Nanobody edits against a Bacillota dinitrogenase iron-molybdenum cofactor biosynthesis domain-containing protein

The starting design was a nanobody that set its three CDR loops and part of its framework against a helix and the flanking loops of the target, a dinitrogenase iron-molybdenum cofactor biosynthesis domain-containing protein from Bacillota. All structures were modelled, and every verdict on binding is a prediction from a computed interface score, not a measurement. Residues are numbered sequentially along each chain, not by an antibody scheme.

Target sequence: MNIAVAADGQNLNSEVSEQFNSCNYLLIVNMNNSNIIAIKNGDDLSEEKLANEVINYDCEAIITGKLNSTAFEILTAACVTRYFGVGYSVETALNLMEQQLLKYIKNPEGTDKCEGHHHKH

Starting nanobody: EVQLVESGGGLVQTGGSLRLSCTASGSTFSKMNLGWYRQVPGTQYELVAGIIYDGRTIYEDSVKGRFTISRDNAKNTLYLQMNSLKPEDTGMYYCAGGLAGARSLSWGQGTQVTVSS

The binder's CDR3 followed the target helix, hydrogen bonding to Asn95 and Gln99 through its backbone, while CDR2 lay against the target's Tyr88, Leu96 and Lys103. Framework residues met the target's loop around Gln100 and formed salt bridges with its Lys103 and Lys106. Each variant was compared with the baseline, the best design up to that point.

Changing the binder's arginine 103 to serine, in CDR3, was predicted to be harmless. The arginine had formed a salt bridge with the target's Glu98 and a hydrogen bond to its Met31 backbone, whereas serine only grazed Glu98. Those bonds apparently added little net benefit here, and the baseline stayed as it was.

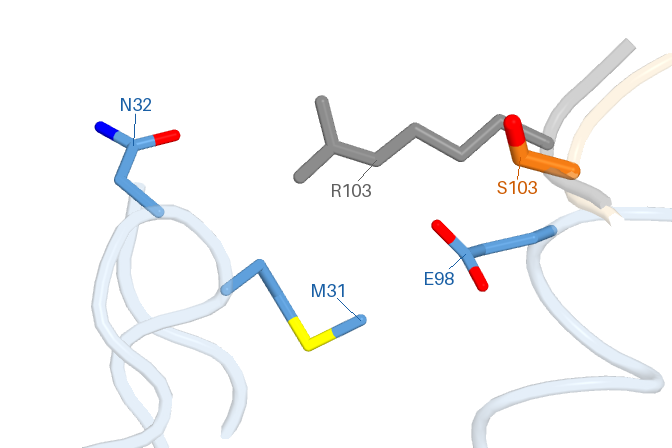
Arginine 103 to serine near the target's Met31, Asn32 and Glu98, with the old side chain gray, the new one orange and target residues blue. Only one of the repeated predictions is pictured each time, with dashes for its possible hydrogen bonds; some don't hold up in repeat predictions, and the text doesn't count them.

With asparagine 33 to tyrosine, in CDR1, computed binding went down sharply. The asparagine had hydrogen bonded to the target's Gln99 and rested against its Leu101. The variant could not be placed reliably, which suggested too little room for a ring.

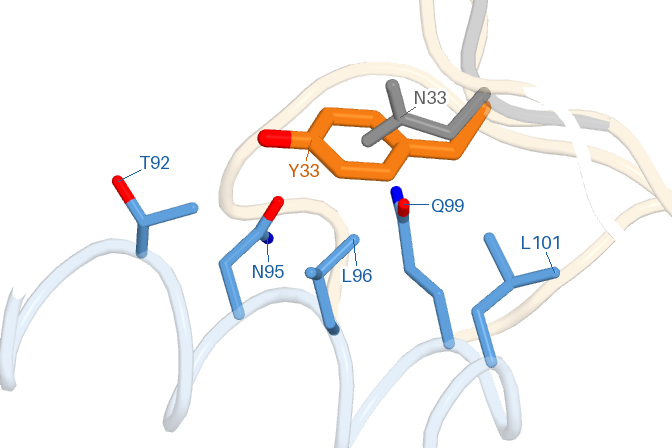
Asparagine 33 to tyrosine, laid onto the earlier pose, with the target's Asn95, Leu96, Gln99 and Leu101.

Arginine 56 to isoleucine, in CDR2, made a poorer predicted binder. Arginine had lain along the target's Tyr88 and donated a hydrogen bond to its Gly87 backbone. Isoleucine, shorter and without a polar tip, lost that bond and scarcely reached the ring.

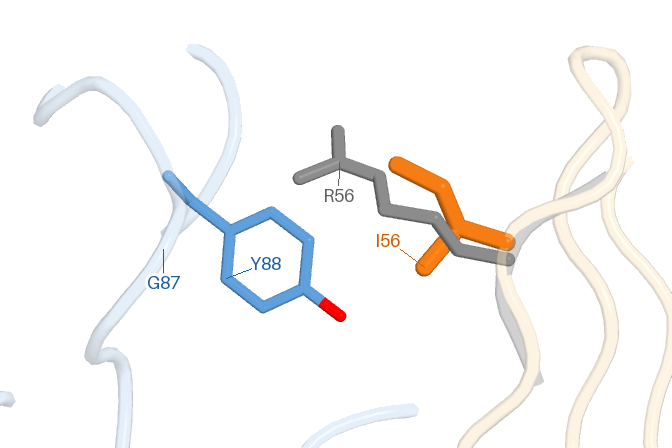
Arginine 56 to isoleucine beside the target's Gly87 and Tyr88.

Leucine 34 to aspartate, in CDR1, was predicted to be harmful. Both residues only brushed the target's Leu101, although the binder's Leu105 lost its contact with the target's Gln100. This position usually points into a nanobody's core, so a charge may have disturbed the loops from within.

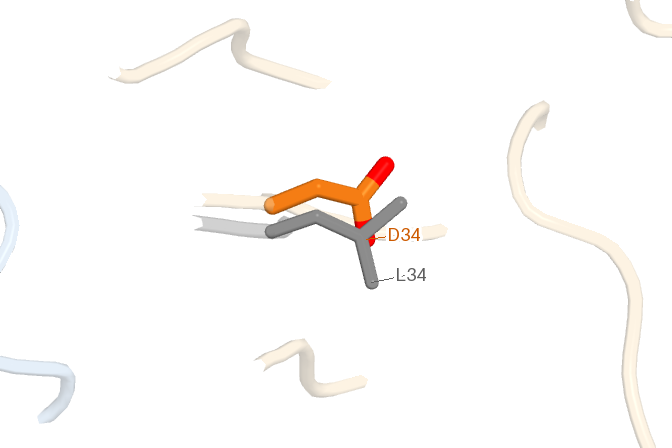
Leucine 34 to aspartate, with no target residue close enough to be drawn.

Arginine 56 to tryptophan was far inferior by the score. No dependable pose emerged to replace the arginine's contacts with the target's Gly87 and Tyr88. Taken with isoleucine, this implied that the site favored a long, flexible hydrogen bond donor over hydrophobic bulk.

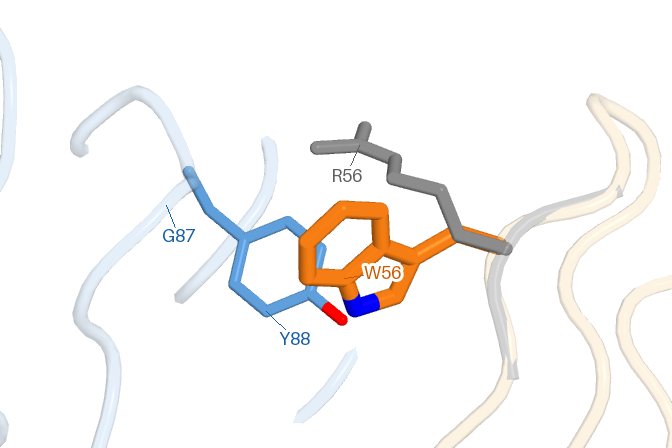
Arginine 56 to tryptophan, laid onto the earlier pose, beside the target's Gly87 and Tyr88.

Leucine 105 to serine, in CDR3, was predicted to be tolerated. Leucine had leaned on the target's Gln99 and Gln100, and serine kept only a faint contact with Gln99. Covering these polar residues seemed to matter little, and the edit was not kept.

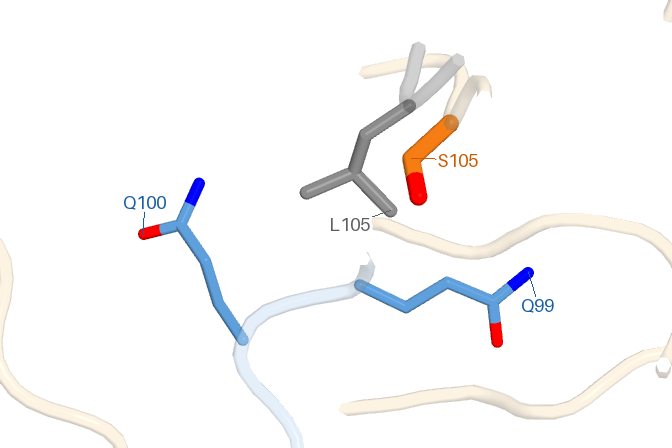
Leucine 105 to serine near the target's Gln99 and Gln100.

Computed binding held level with leucine 99 to valine, also in CDR3. The hydrogen bond to the target's Gln99 came from the binder's backbone, so it survived the swap. The binder's Asn33 gained a contact with the target's Leu96, but the baseline stood.

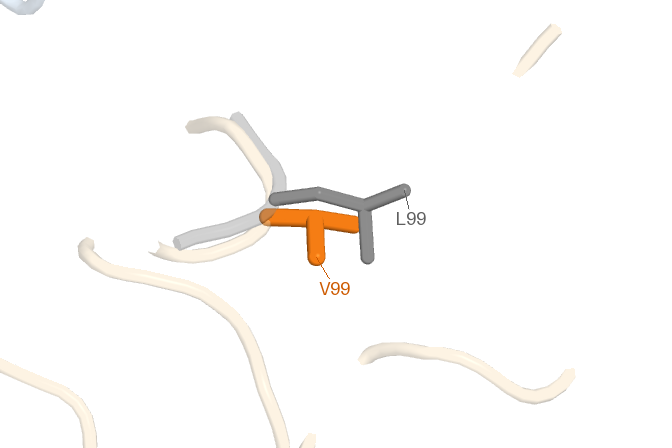
Leucine 99 to valine, with no target residue near enough to appear.

Glycine 101 to leucine, in CDR3, was predicted to be advantageous and became the baseline. Glycine had offered a backbone hydrogen bond to the target's Asn95, whereas leucine laid a side chain against the target's Glu91, and the pose shifted. The binder's Leu47 gained a backbone bond and close contact with the target's Gln100, and its Ile52 reached the target's Leu101. In exchange, the binder's Asn33 lost its bond to the target's Gln99, and its Tyr37 let go of Gln100. The benefit may have come from this reseating as much as from the leucine's own contact.

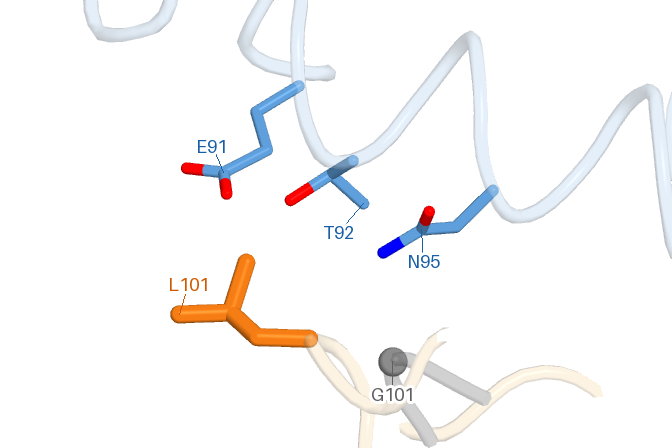
Glycine 101 to leucine beside the target's Glu91, Thr92 and Asn95.

On this baseline, asparagine 33 to valine gave a much poorer predicted binder. Asparagine had touched the target's Leu101, while valine met its Asn95, Leu96 and Gln99, with a backbone bond to the last. The pose moved and new hydrogen bonds formed, but the recent gains at the binder's Leu47 and Ile52 disappeared. Fitting a branched, nonpolar group here seemed to cost the better seating.

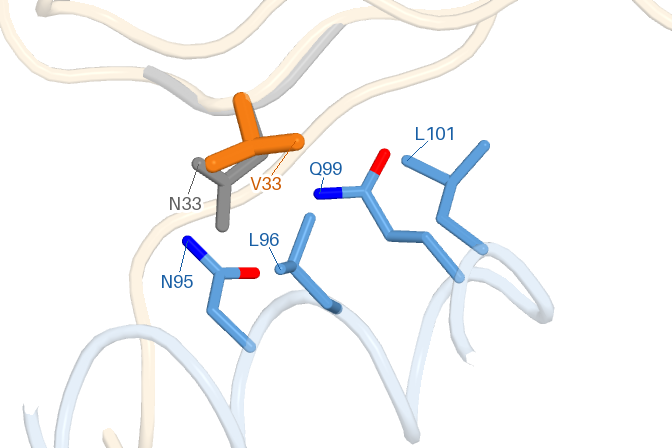
Asparagine 33 to valine, with the old binder laid onto the new pose, near the target's Asn95, Leu96, Gln99 and Leu101.

Isoleucine 58 to glutamine, in CDR2, was predicted to be severely damaging. Isoleucine had nestled against the target's Leu101, Leu102 and Lys103, and with glutamine the model found no convincing arrangement. A polar amide was probably a poor match for this largely hydrophobic patch.

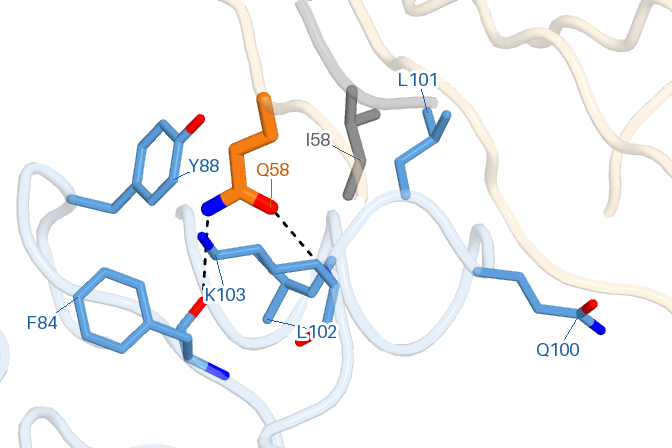
Isoleucine 58 to glutamine among the target's Tyr88, Leu101, Leu102 and Lys103.

Computed binding went up with glycine 98 to alanine, at the base of CDR3, and the edit was carried forward. Glycine had made no lasting contact, and alanine just brushed the target's Gln99. So light a touch hardly explained the gain, though replacing a flexible glycine may have steadied the loop.

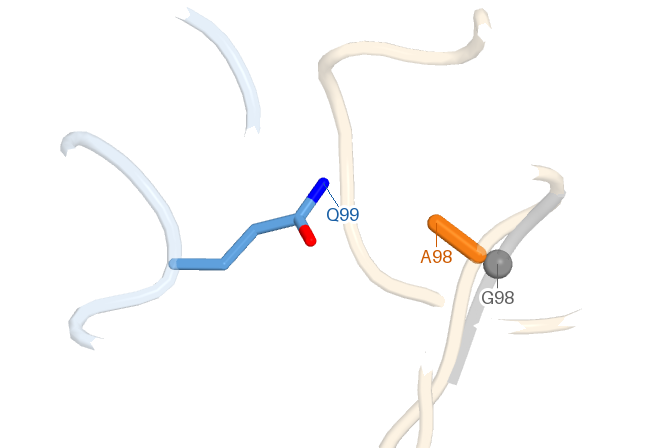
Glycine 98 to alanine near the target's Gln99.

Alanine 100 to proline, in CDR3, was superior by the score and joined the baseline. Alanine had only skimmed the target's Thr92 and Asn95, whereas the proline backbone accepted a hydrogen bond from Asn95. The binder's Asn33 lost contact with the target's Leu101. Proline restricts the backbone and plausibly held the loop in a shape suited to the helix.

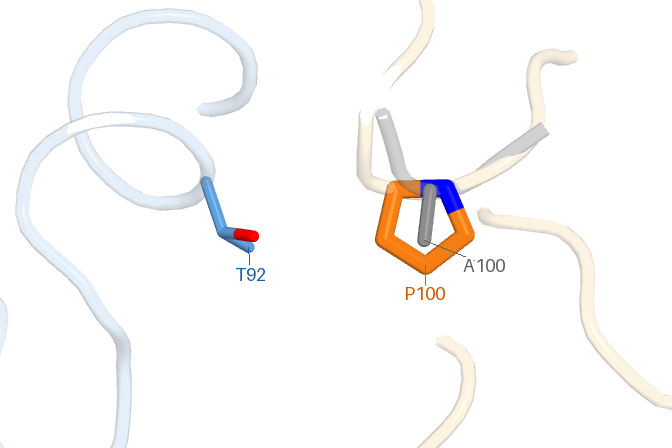
Alanine 100 to proline near the target's Thr92.

Taking that proline 100 to tyrosine was predicted to be very harmful. The backbone bond switched from the target's Asn95 to its Gln99, and the pose shifted. The binder's Asn33 and Tyr37 regained contacts seen in the starting design, but its Tyr45 and Leu47 lost their backbone bonds to the target's Gln100. The position appeared to favor a compact, rigid residue.

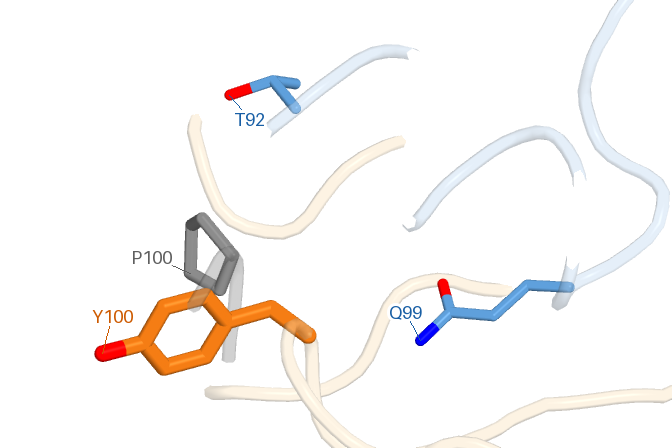
Proline 100 to tyrosine with the target's Thr92 and Gln99.

Leucine 34 to phenylalanine was neutral by the score and was not adopted. Either side chain made only marginal contact with the target's Leu101. Alongside the aspartate variant, this pointed to a structural position that needed hydrophobic character more than an exact size.

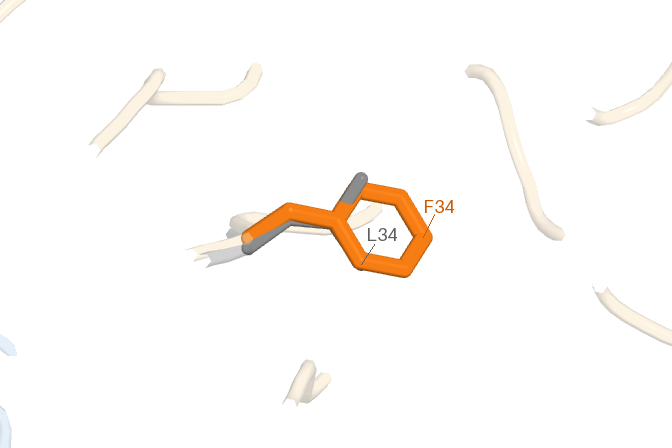
Leucine 34 to phenylalanine, with no target residue within drawing distance.

Asparagine 33 to serine left computed binding about the same, and the baseline unchanged. Asparagine had rested on the target's Leu96, while serine lightly touched its Leu96, Gln99 and Leu101. The binder's Tyr53 reached the target's Thr92, CDR3 rearranged its backbone bonds, and the salt bridge to the target's Glu98 was lost. Unlike valine or tyrosine, a small polar residue seemed to fit.

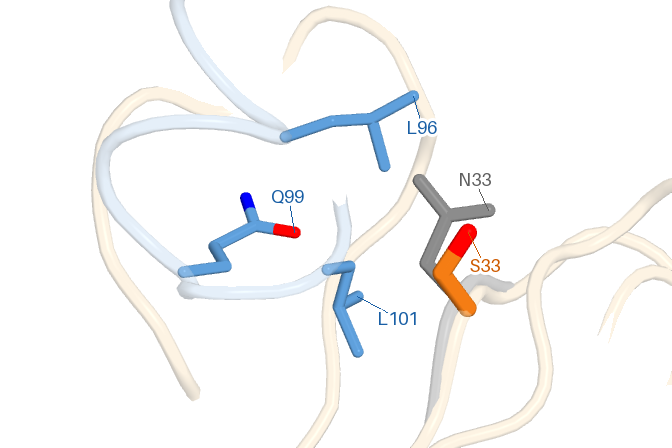
Asparagine 33 to serine near the target's Leu96, Gln99 and Leu101.

Asparagine 33 to tyrosine, now on the current baseline, was again far inferior by the score. Where asparagine had met the target's Leu96, tyrosine left the complex without a trustworthy pose. The CDR3 edits had apparently made no room for it.

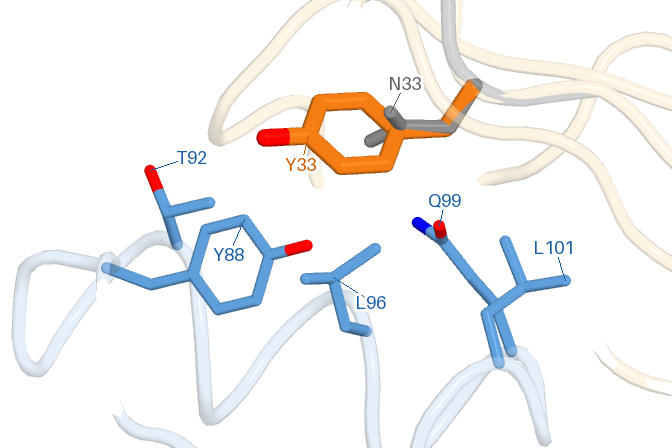
Asparagine 33 to tyrosine, laid onto the preceding design's pose, among the target's Tyr88, Thr92, Leu96, Gln99 and Leu101.

Leucine 105 to tyrosine lowered computed binding. Both side chains lay against the target's Gln99, but with tyrosine the binder's Leu101 and Ala102 lost their backbone bonds to the target's Asn95 and Gln99, and the Glu98 salt bridge broke. The ring may have crowded CDR3, although the same losses had been tolerated with serine at binder position 33, so they were not a full explanation.

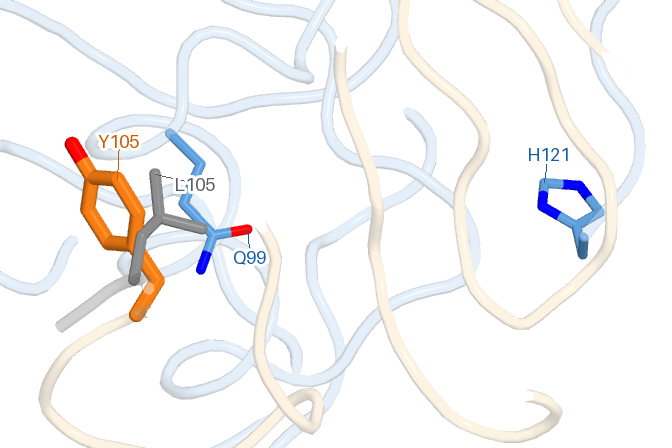
Leucine 105 to tyrosine near the target's Gln99 and His121.

Arginine 103 to tyrosine was predicted to be damaging. Arginine had bonded to the target's Met31, Glu98 and Gln99, while tyrosine held no stable contact, and the binder's Leu101 and Ala102 also lost their backbone bonds. Since serine had been tolerated on the starting design, the cause may have been the ring's bulk, or a greater reliance on arginine in the shifted pose.

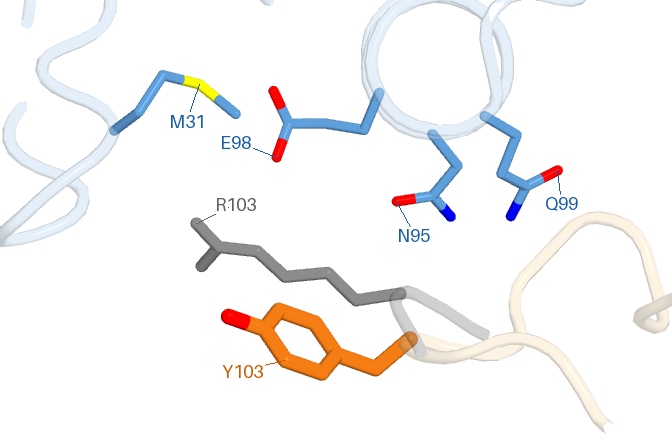
Arginine 103 to tyrosine with the target's Met31, Asn95, Glu98 and Gln99.

Tyrosine 53 to leucine, in CDR2, sent computed binding steeply down. Tyrosine had sat against the target's Tyr88, and leucine found no consistent partner. The pose shifted, restoring some starting contacts but breaking the backbone bonds from the binder's Tyr45 and Leu47 to the target's Gln100. The aromatic contact probably helped hold the whole nanobody in position.

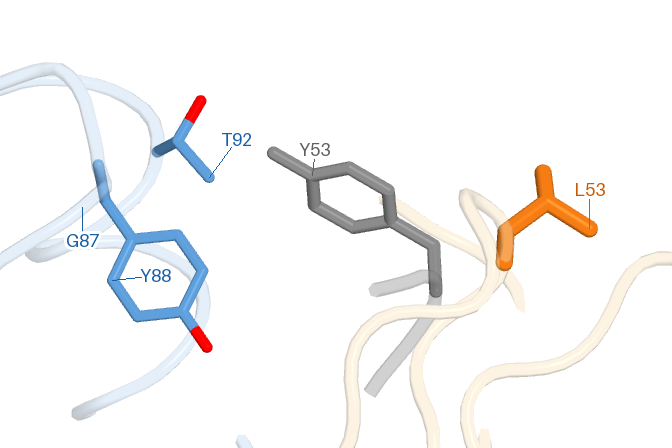
Tyrosine 53 to leucine near the target's Gly87, Tyr88 and Thr92.

The best design overall carried three CDR3 edits: glycine 98 to alanine, alanine 100 to proline and glycine 101 to leucine. It was a far better predicted binder than the start, and its interface was modelled with confidence.

Final nanobody: EVQLVESGGGLVQTGGSLRLSCTASGSTFSKMNLGWYRQVPGTQYELVAGIIYDGRTIYEDSVKGRFTISRDNAKNTLYLQMNSLKPEDTGMYYCAGALPLARSLSWGQGTQVTVSS

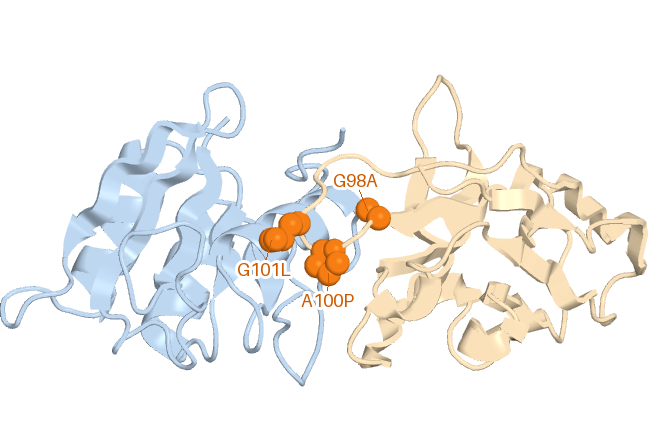
The whole final complex, with the target pale blue, the binder pale orange and the side chains that differ from the start as orange spheres.

Against this target, the predictions favored a less flexible CDR3, with alanine at 98, proline at 100 and leucine at 101, presenting its backbone to the target's Asn95 and Gln99 and a side chain to its Glu91. They favored an aromatic residue at binder position 53 and arginine at 56 around the target's Tyr88, and hydrophobic isoleucine at 58 against its Leu101 and Leu102. Backbone bonds from binder positions 45 and 47 to the target's Gln100 marked the preferred pose. Binder position 33 was best kept small and polar and 34 hydrophobic, while 103 and 105 each tolerated serine in the starting design. The changes to avoid, by these predictions, were tyrosine at binder positions 33, 100, 103 or 105, valine at 33, a negative charge at 34, leucine at 53, hydrophobic replacements at 56 and a polar one at 58.